# Nanobody variants against a sensory rhodopsin transducer from Polyangium

A lone arginine stands among the glutamates and prolines of the site considered here on the Polyangium sensory rhodopsin transducer. All structures and outcomes below are computed rather than measured, so each statement about binding is a prediction from a modelled interface.

Target sequence: MSKPAGCKRWSVAEGHVAKRADGAEPDGANDVLWLLNASTHEAHVEIMVYFEHRAPAGPYRLTLLPERSRRVRWQDLEGPEPLPIGTDFASVIESDVPIVVQYTRVGAGGGGAMTTIAHSERCGM

Starting nanobody (VHH): QLQLVESGGGLVQAGGSMRLSCAASRNADFGYVGWHRQAPGKQRELVAKIYDGIPTYADSVKGRFTISRDNTKNTVYLQMNSLKVEDTAVYYCAANPKFSPTFYWGQGTQVTVSS

Here is the predicted structure of the unmutated complex.
Amino acid sequence: MSKPAGCKRWSVAEGHVAKRADGAEPDGANDVLWLLNASTHEAHVEIMVYFEHRAPAGPYRLTLLPERSRRVRWQDLEGPEPLPIGTDFASVIESDVPIVVQYTRVGAGGGGAMTTIAHSERCGM
Amino acid sequence: QLQLVESGGGLVQAGGSMRLSCAASRNADFGYVGWHRQAPGKQRELVAKIYDGIPTYADSVKGRFTISRDNTKNTVYLQMNSLKVEDTAVYYCAANPKFSPTFYWGQGTQVTVSS
Repeated sequence: MSKPAGCKRWSVAEGHVAKRADGAEPDGANDVLWLLNASTHEAHVEIMVYFEHRAPAGPYRLTLLPERSRRVRWQDLEGPEPLPIGTDFASVIESDVPIVVQYTRVGAGGGGAMTTIAHSERCGM
Repeated sequence: QLQLVESGGGLVQAGGSMRLSCAASRNADFGYVGWHRQAPGKQRELVAKIYDGIPTYADSVKGRFTISRDNTKNTVYLQMNSLKVEDTAVYYCAANPKFSPTFYWGQGTQVTVSS
């Protein structure tokens, strides 16, 4: 019908996976993606990550169940190469069915939060 | 069962050229194809990839290596020119169909560059 179903391509010009202070595995609590699949089909999502001084990484994959939302931490993504930690990046997120993408950054120790709807393309397709 | 088979590796002198091939056992719409390498004692690293038709290269090989694909033969190539001893590694082909959660990897082919 004519009800909005989200978009198939999204981008976020900012992203980061922070290193832990003790040098251990990245915590990643600072930046998260919130994804919504309001459709009745599984959404198969792929993500490419872009950097200022190196070649892009990915694709990274995840699946959203029908009629579900999902909070995604960057360090939990799997792909053909590890996601670089401690480096700023941008991302392009694609899905085979329309989804909604929101980006949130929470300051260390819970000190403030910033959130935005990601930039969308291929809406209503 | 999708299989990737690399070929074309071997011994080559520094400054020389070599072409690697990676054949897929069946036709699939690969949104991602790539070459990765692993030198002794090092982690596997990206060399070159094609994602949605756009090639991308690691800085260490940019200008020397060229990735290409022939969809009619389900084959991915890596042309390696101006080879350096530092390019010595096992080279792996990787592929992932568009929106698929499964990445397929080949068995690897050895490239040895002698000085």

Residues are numbered sequentially along each chain, not by an antibody scheme. The target's arginine, R61, lies on a strand, as do H44, E46, M48, E94 and S95. Its loops supply A55 to P59, G79 to E81, and D96. The binder meets this surface with its three CDR loops and part of its framework. Each mutant is made from, and compared with, the best design so far, called the reference. Replacements are carried forward only where stated.

(1) With Y57R+F99R in place, the binder is predicted to fall far short of the reference, here the starting design. In the reference, CDR3 residue F99 rests against target H44, E46, E94, S95 and D96, whereas Y57 in CDR2 makes no consistent contact. The mutant cannot be placed reliably on the target. Loss of the F99 ring is the likelier cause, although the replacements are not separated.

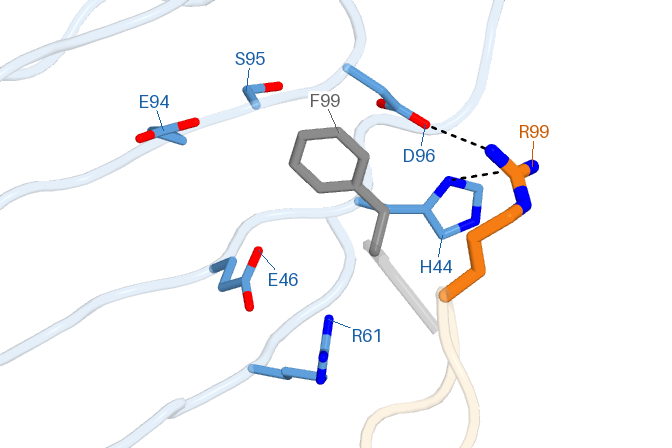
Binder replacement F99R with target H44, E46, R61, E94, S95 and D96, showing the old side chain in gray, the new one in orange and target residues in blue. Only one of the repeated predictions is pictured each time, with dashes for its possible hydrogen bonds; the text counts only contacts that most of the models share.

(2) In the K49T mutant, the modelled interaction with the target is greatly weakened. K49 in CDR2 hydrogen-bonds to the backbone of target P56 and G58 and forms a salt bridge with E81, linking separate target loops. No dependable binding mode emerges with threonine, which is uncharged and probably too short to reach these partners.

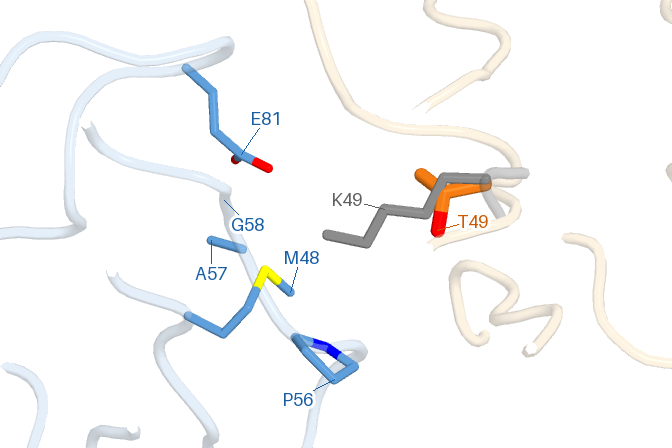
Binder replacement K49T with target M48, P56, A57, G58 and E81.

(3) Consider N96S+F99Y. Relative to the reference, predicted affinity is sharply lowered. Both positions lie in CDR3, where N96 hydrogen-bonds to target R61 and F99 covers the patch around target H44 and E94. Serine shortens one side chain and tyrosine adds a hydroxyl to the other. The resulting complex is too uncertain to show new contacts, and this pair alone cannot assign the loss to either change.

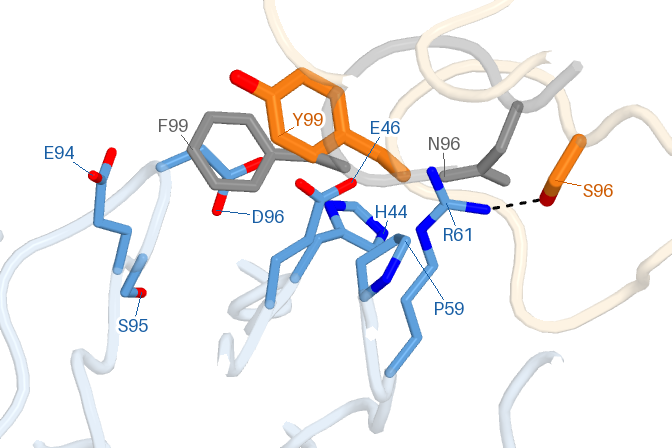
Binder replacements N96S+F99Y with target H44, E46, P59, R61 and E94 to D96.

(4) On this prediction, G31N+T56Y would make binding stronger. G31 in CDR1 has no persistent contact, but asparagine there hydrogen-bonds to target E46 and R61, as suits an amide that can both donate and accept. In CDR2, T56 touches target A55, and the larger tyrosine extends that contact to target P56, whose ring is a natural partner for an aromatic face. Either replacement or both may supply the gain, and both enter the reference.

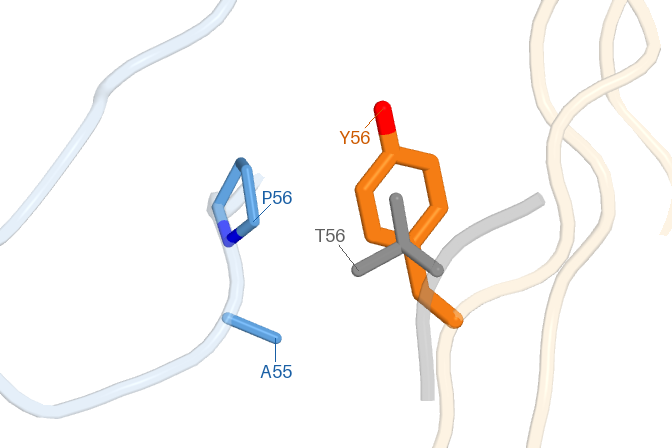
Binder replacement T56Y with target A55 and P56.

(5) With N96E+F99R in place, the binder is expected to underperform the reference by a wide margin. The replacements remove the amide that bonds to target R61 and the ring that lies against target H44, E46 and E94 to D96. Each new charge looks complementary to nearby target residues, yet no credible complex results. Charge matching alone seems a poor guide for this part of CDR3.

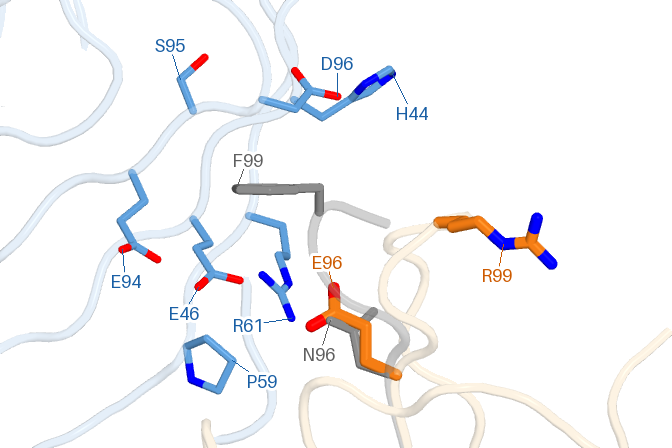
Binder replacements N96E+F99R, laid onto the earlier design's pose, with target H44, E46, P59, R61 and E94 to D96.

(6) In the Y32F+P97F mutant, the computed interaction is strengthened. Binder position 32 in CDR1 lies against target P59 and P80 with either ring, and position 97 in CDR3 keeps its backbone hydrogen bond to target R61. Elsewhere, binder H36 and W105 lose their packing against target P80, and binder F103 leaves target P59. These contacts do not explain the gain. Both replacements are carried forward.

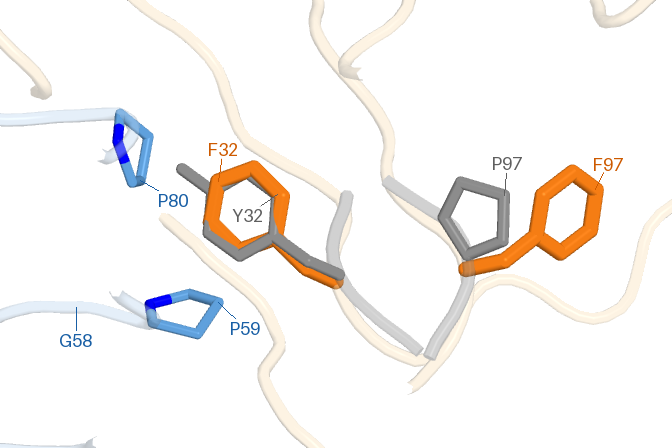
Binder replacements Y32F+P97F with target G58, P59 and P80.

(7) Consider Y51L+F99Y. Predicted affinity drops far below that of the reference. Y51 in CDR2 hydrogen-bonds to target E46 and sits against E46, M48 and P59. Leucine offers neither the hydroxyl nor the flat ring, and the mutant has no trustworthy placement. Because F99Y also alters the ring beside target H44 and E94, and is shared with mutant 3, the cost of leucine itself is unknown.

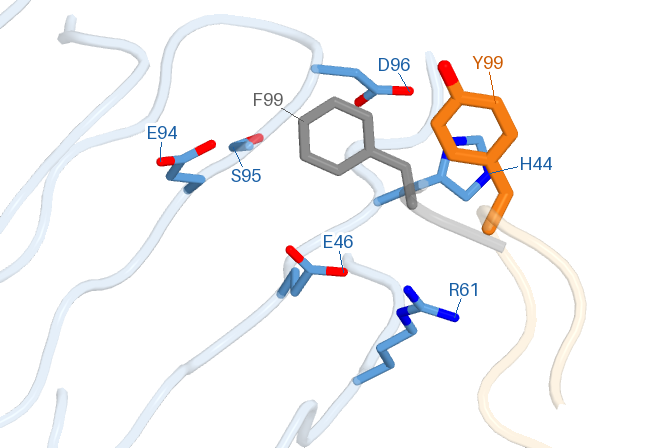
Binder replacement F99Y with target H44, E46, R61 and E94 to D96.

(8) As modelled, K49Y would make binding much weaker. Tyrosine retains the hydrogen bond to the backbone of target P56, but gives up the bond to G58 and the salt bridge with E81. Target E46 also loses its packing with binder Y51 and its salt bridge with binder K98. New contact between binder N96 and target R61, and the separation of binder D52 from the like-charged E46, evidently do not compensate. With mutant 2, this suggests that position 49 needs both reach and positive charge.

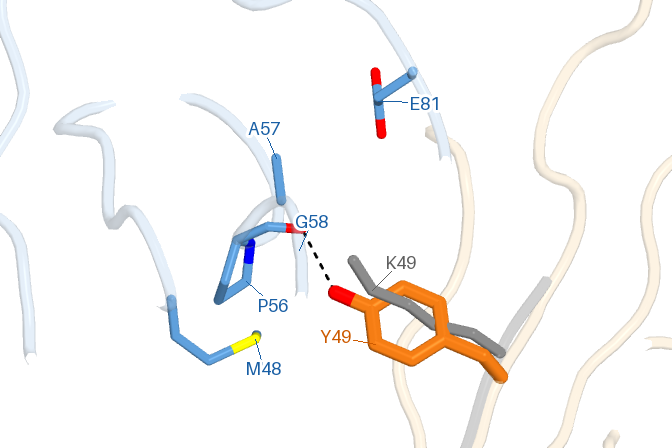
Binder replacement K49Y with target M48, P56, A57, G58 and E81.

(9) With F99N in place, the binder is predicted to bind far less well than the reference. The phenyl ring spanning target H44, E46, E94, S95 and D96 becomes a small amide, and no reliable arrangement is found. This single replacement shows that position 99 matters on its own. Although the target patch is polar, it appears to favor a broad nonpolar face, perhaps laid against the carbon portions of its side chains.

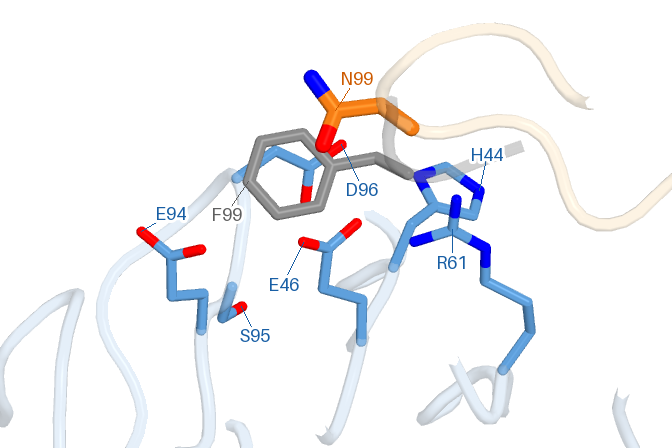
Binder replacement F99N, laid onto the earlier design's pose, with target H44, E46, R61 and E94 to D96.

(10) In the N96E mutant, the predicted interaction is severely weakened. Glutamate might in principle turn the hydrogen bond between binder N96 and target R61 into a salt bridge, but the complex is too poorly defined to show any contacts. The longer side chain may not fit, or its charge may be costly to bury in a site already rich in acids.

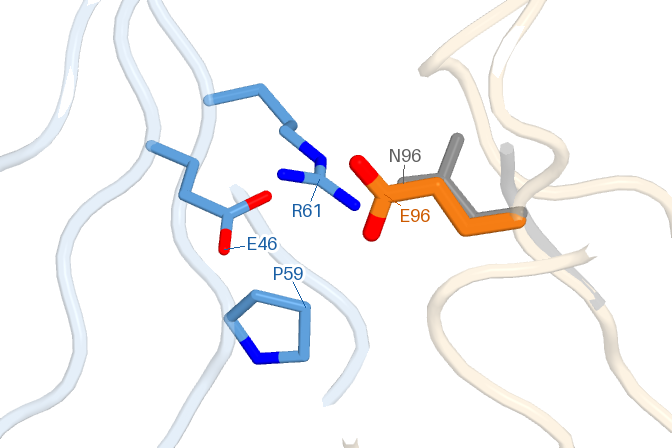
Binder replacement N96E, laid onto the earlier design's pose, with target E46, P59 and R61.

(11) Consider F32Y. Computed affinity is neither appreciably raised nor lowered. Either ring contacts target P59 and P80. The packing lost in mutant 6 returns and binder D52 no longer sits close to target E46, but hydrogen bonds disappear between binder N31 and target E46, and between binder H36 and the target P80 backbone. The hydroxyl thus seems roughly neutral, which points to P97F as the source of the gain in mutant 6, possibly through the shape of CDR3. The reference keeps F32.

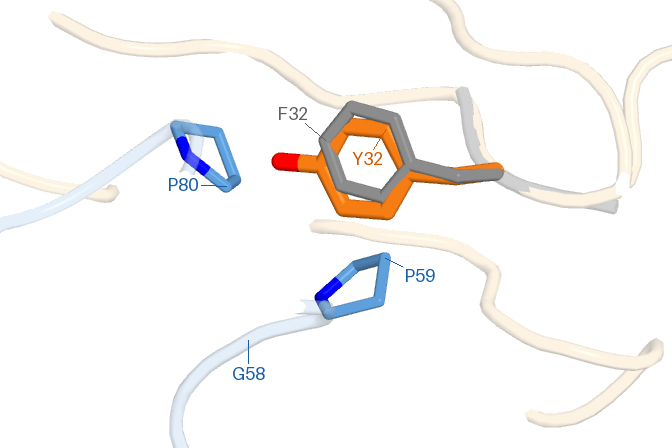
Binder replacement F32Y with target G58, P59 and P80.

(12) On this prediction, N96G would strengthen binding. Glycine gives up the hydrogen bond to target R61 and only grazes that residue. Meanwhile, binder F103 regains contact with target P59, and framework residue W105 with target P80. Removing the side chain may let these rings settle against the prolines, a reading consistent with the poor result for the larger glutamate. G96 joins the reference.

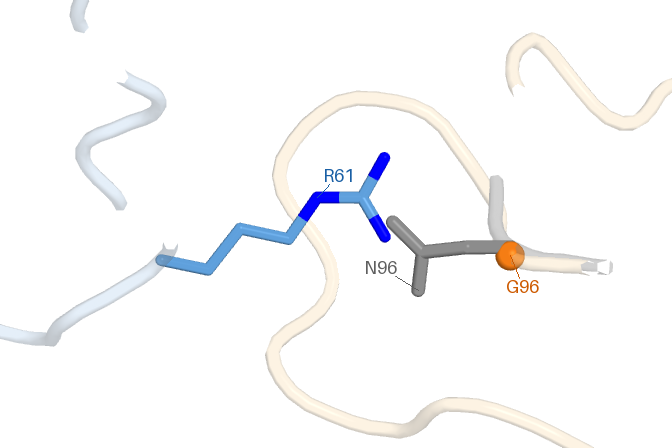
Binder replacement N96G with target R61.

(13) With F32H in place, the binder appears in the model to underperform the reference. Histidine stays against target P59 and adds a hydrogen bond to R61, but no longer covers P80. Binder H36 also loses its bond to the P80 backbone, while binder L46 and Y56 part from target E81 and A55, respectively. Since phenylalanine and tyrosine perform alike here, a six-membered ring spanning the prolines is probably worth more than the added polar contact.

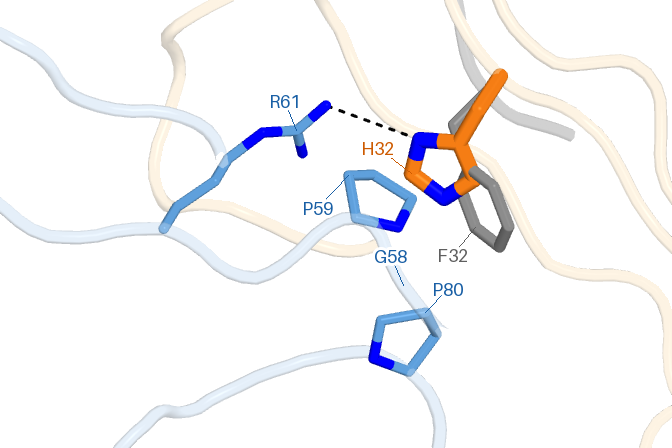
Binder replacement F32H with target G58, P59, R61 and P80.

(14) In the Y51S+F99P mutant, the modelled interaction is much weakened. In the reference, both binder rings lie against target E46 and its neighbors, and Y51 and the F99 backbone also hydrogen-bond to E46. Serine removes most of one side chain, while proline removes the other aromatic ring and constrains the backbone. No convincing complex is obtained, and the individual effects cannot be told apart.

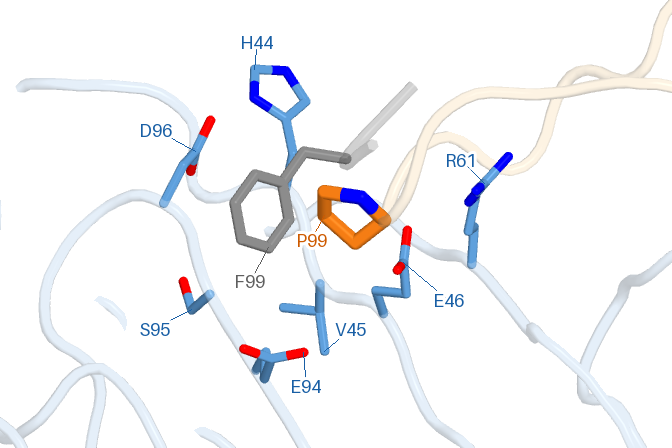
Binder replacement F99P, laid onto the earlier design's pose, with target H44 to E46, R61 and E94 to D96.

(15) Consider F99Y alone. Relative to the reference, expected affinity is greatly lowered. Tyrosine keeps the backbone hydrogen bond to target E46 and still lies against H44, E46, S95 and D96, but contact with E94 is lost, as is that between binder Y56 and target A55. These changes are modest for so large an effect, and the hydroxyl may be hard to accommodate in a close-fitting patch. F99Y could therefore account for mutants 3 and 7, leaving N96S and Y51L unjudged.

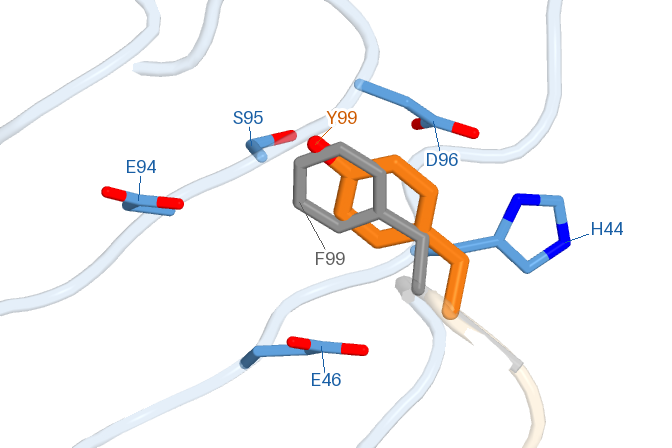
Binder replacement F99Y with target H44, E46, E94, S95 and D96.

(16) As computed, F97V+F99N would make binding far weaker. Valine preserves the hydrogen bond to target R61, which is made through the backbone. Asparagine touches only target H44 and D96, abandoning E46, E94 and S95. Binder K98 also loses its packing and salt bridge with target E46, and binder Y56 shifts from target A55 to M48. Given mutant 9, F99N is probably sufficient to explain the result, and the effect of valine is unresolved.

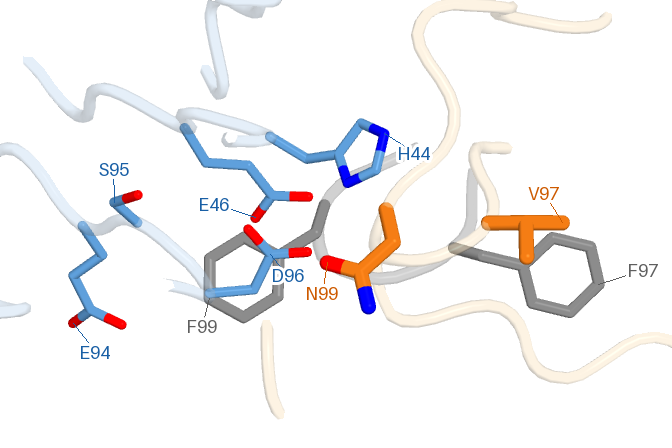
Binder replacements F97V+F99N with target H44, E46, E94, S95 and D96.

(17) With F103S in place, the binder is predicted to trail far behind the reference. F103 in CDR3 lies across target P59, R61, G79 and P80, whereas serine merely brushes R61. Binder Y51 also stops packing against target E46, and binder D52 moves away from that residue. The ring probably fills the space between the target's proline-bearing loops and helps to hold the rest of the interface in position.

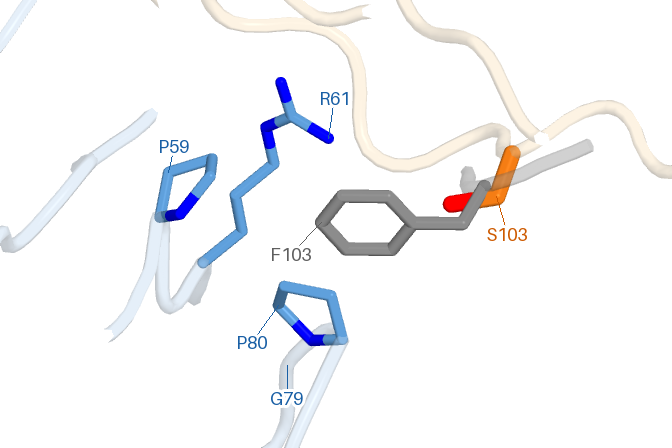
Binder replacement F103S with target P59, R61, G79 and P80.

The best design of the series is mutant 12, which carries G31N+Y32F+T56Y+N96G+P97F relative to the start. It is predicted to bind far more strongly than the starting design, and its interface is modelled with confidence.

Final sequence: QLQLVESGGGLVQAGGSMRLSCAASRNADFNFVGWHRQAPGKQRELVAKIYDGIPYYADSVKGRFTISRDNTKNTVYLQMNSLKVEDTAVYYCAAGFKFSPTFYWGQGTQVTVSS

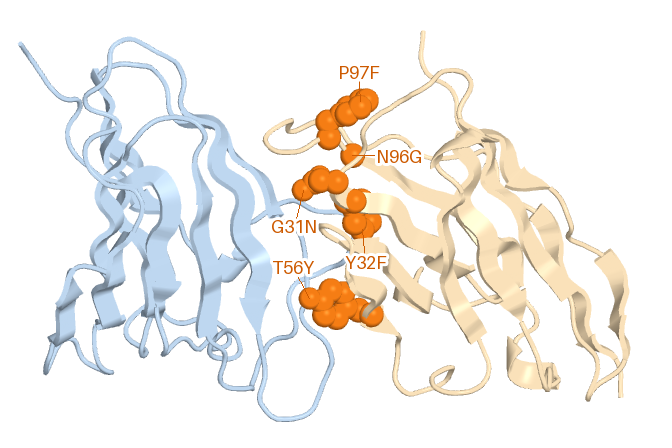
The whole final complex, with the target in pale blue, the binder in pale orange and the side chains that differ from the start as orange spheres.

Against this target, the predictions favor aromatic packing supported by a well-placed positive charge. The clearest requirements in the binder are phenylalanine at 99 for the patch around target H44, E46 and E94, a large ring such as phenylalanine at 103 for target P59, R61 and P80, and lysine at 49 for target E81 and the backbone of P56 and G58. Binder position 32 accepts phenylalanine or tyrosine over the prolines. Binder Y51 and K98 engage target E46, although neither is replaced on its own. The predictions also favor glycine at binder position 96, probably phenylalanine at 97, and N31 with Y56 as a pair.

They disfavor polar or charged side chains at binder position 99, including even tyrosine, as well as glutamate at 96, histidine at 32, serine at 103 and loss of the lysine at 49. At both 32 and 96, they prefer the variant that packs more fully against the target's prolines to the one with an extra hydrogen bond to target R61.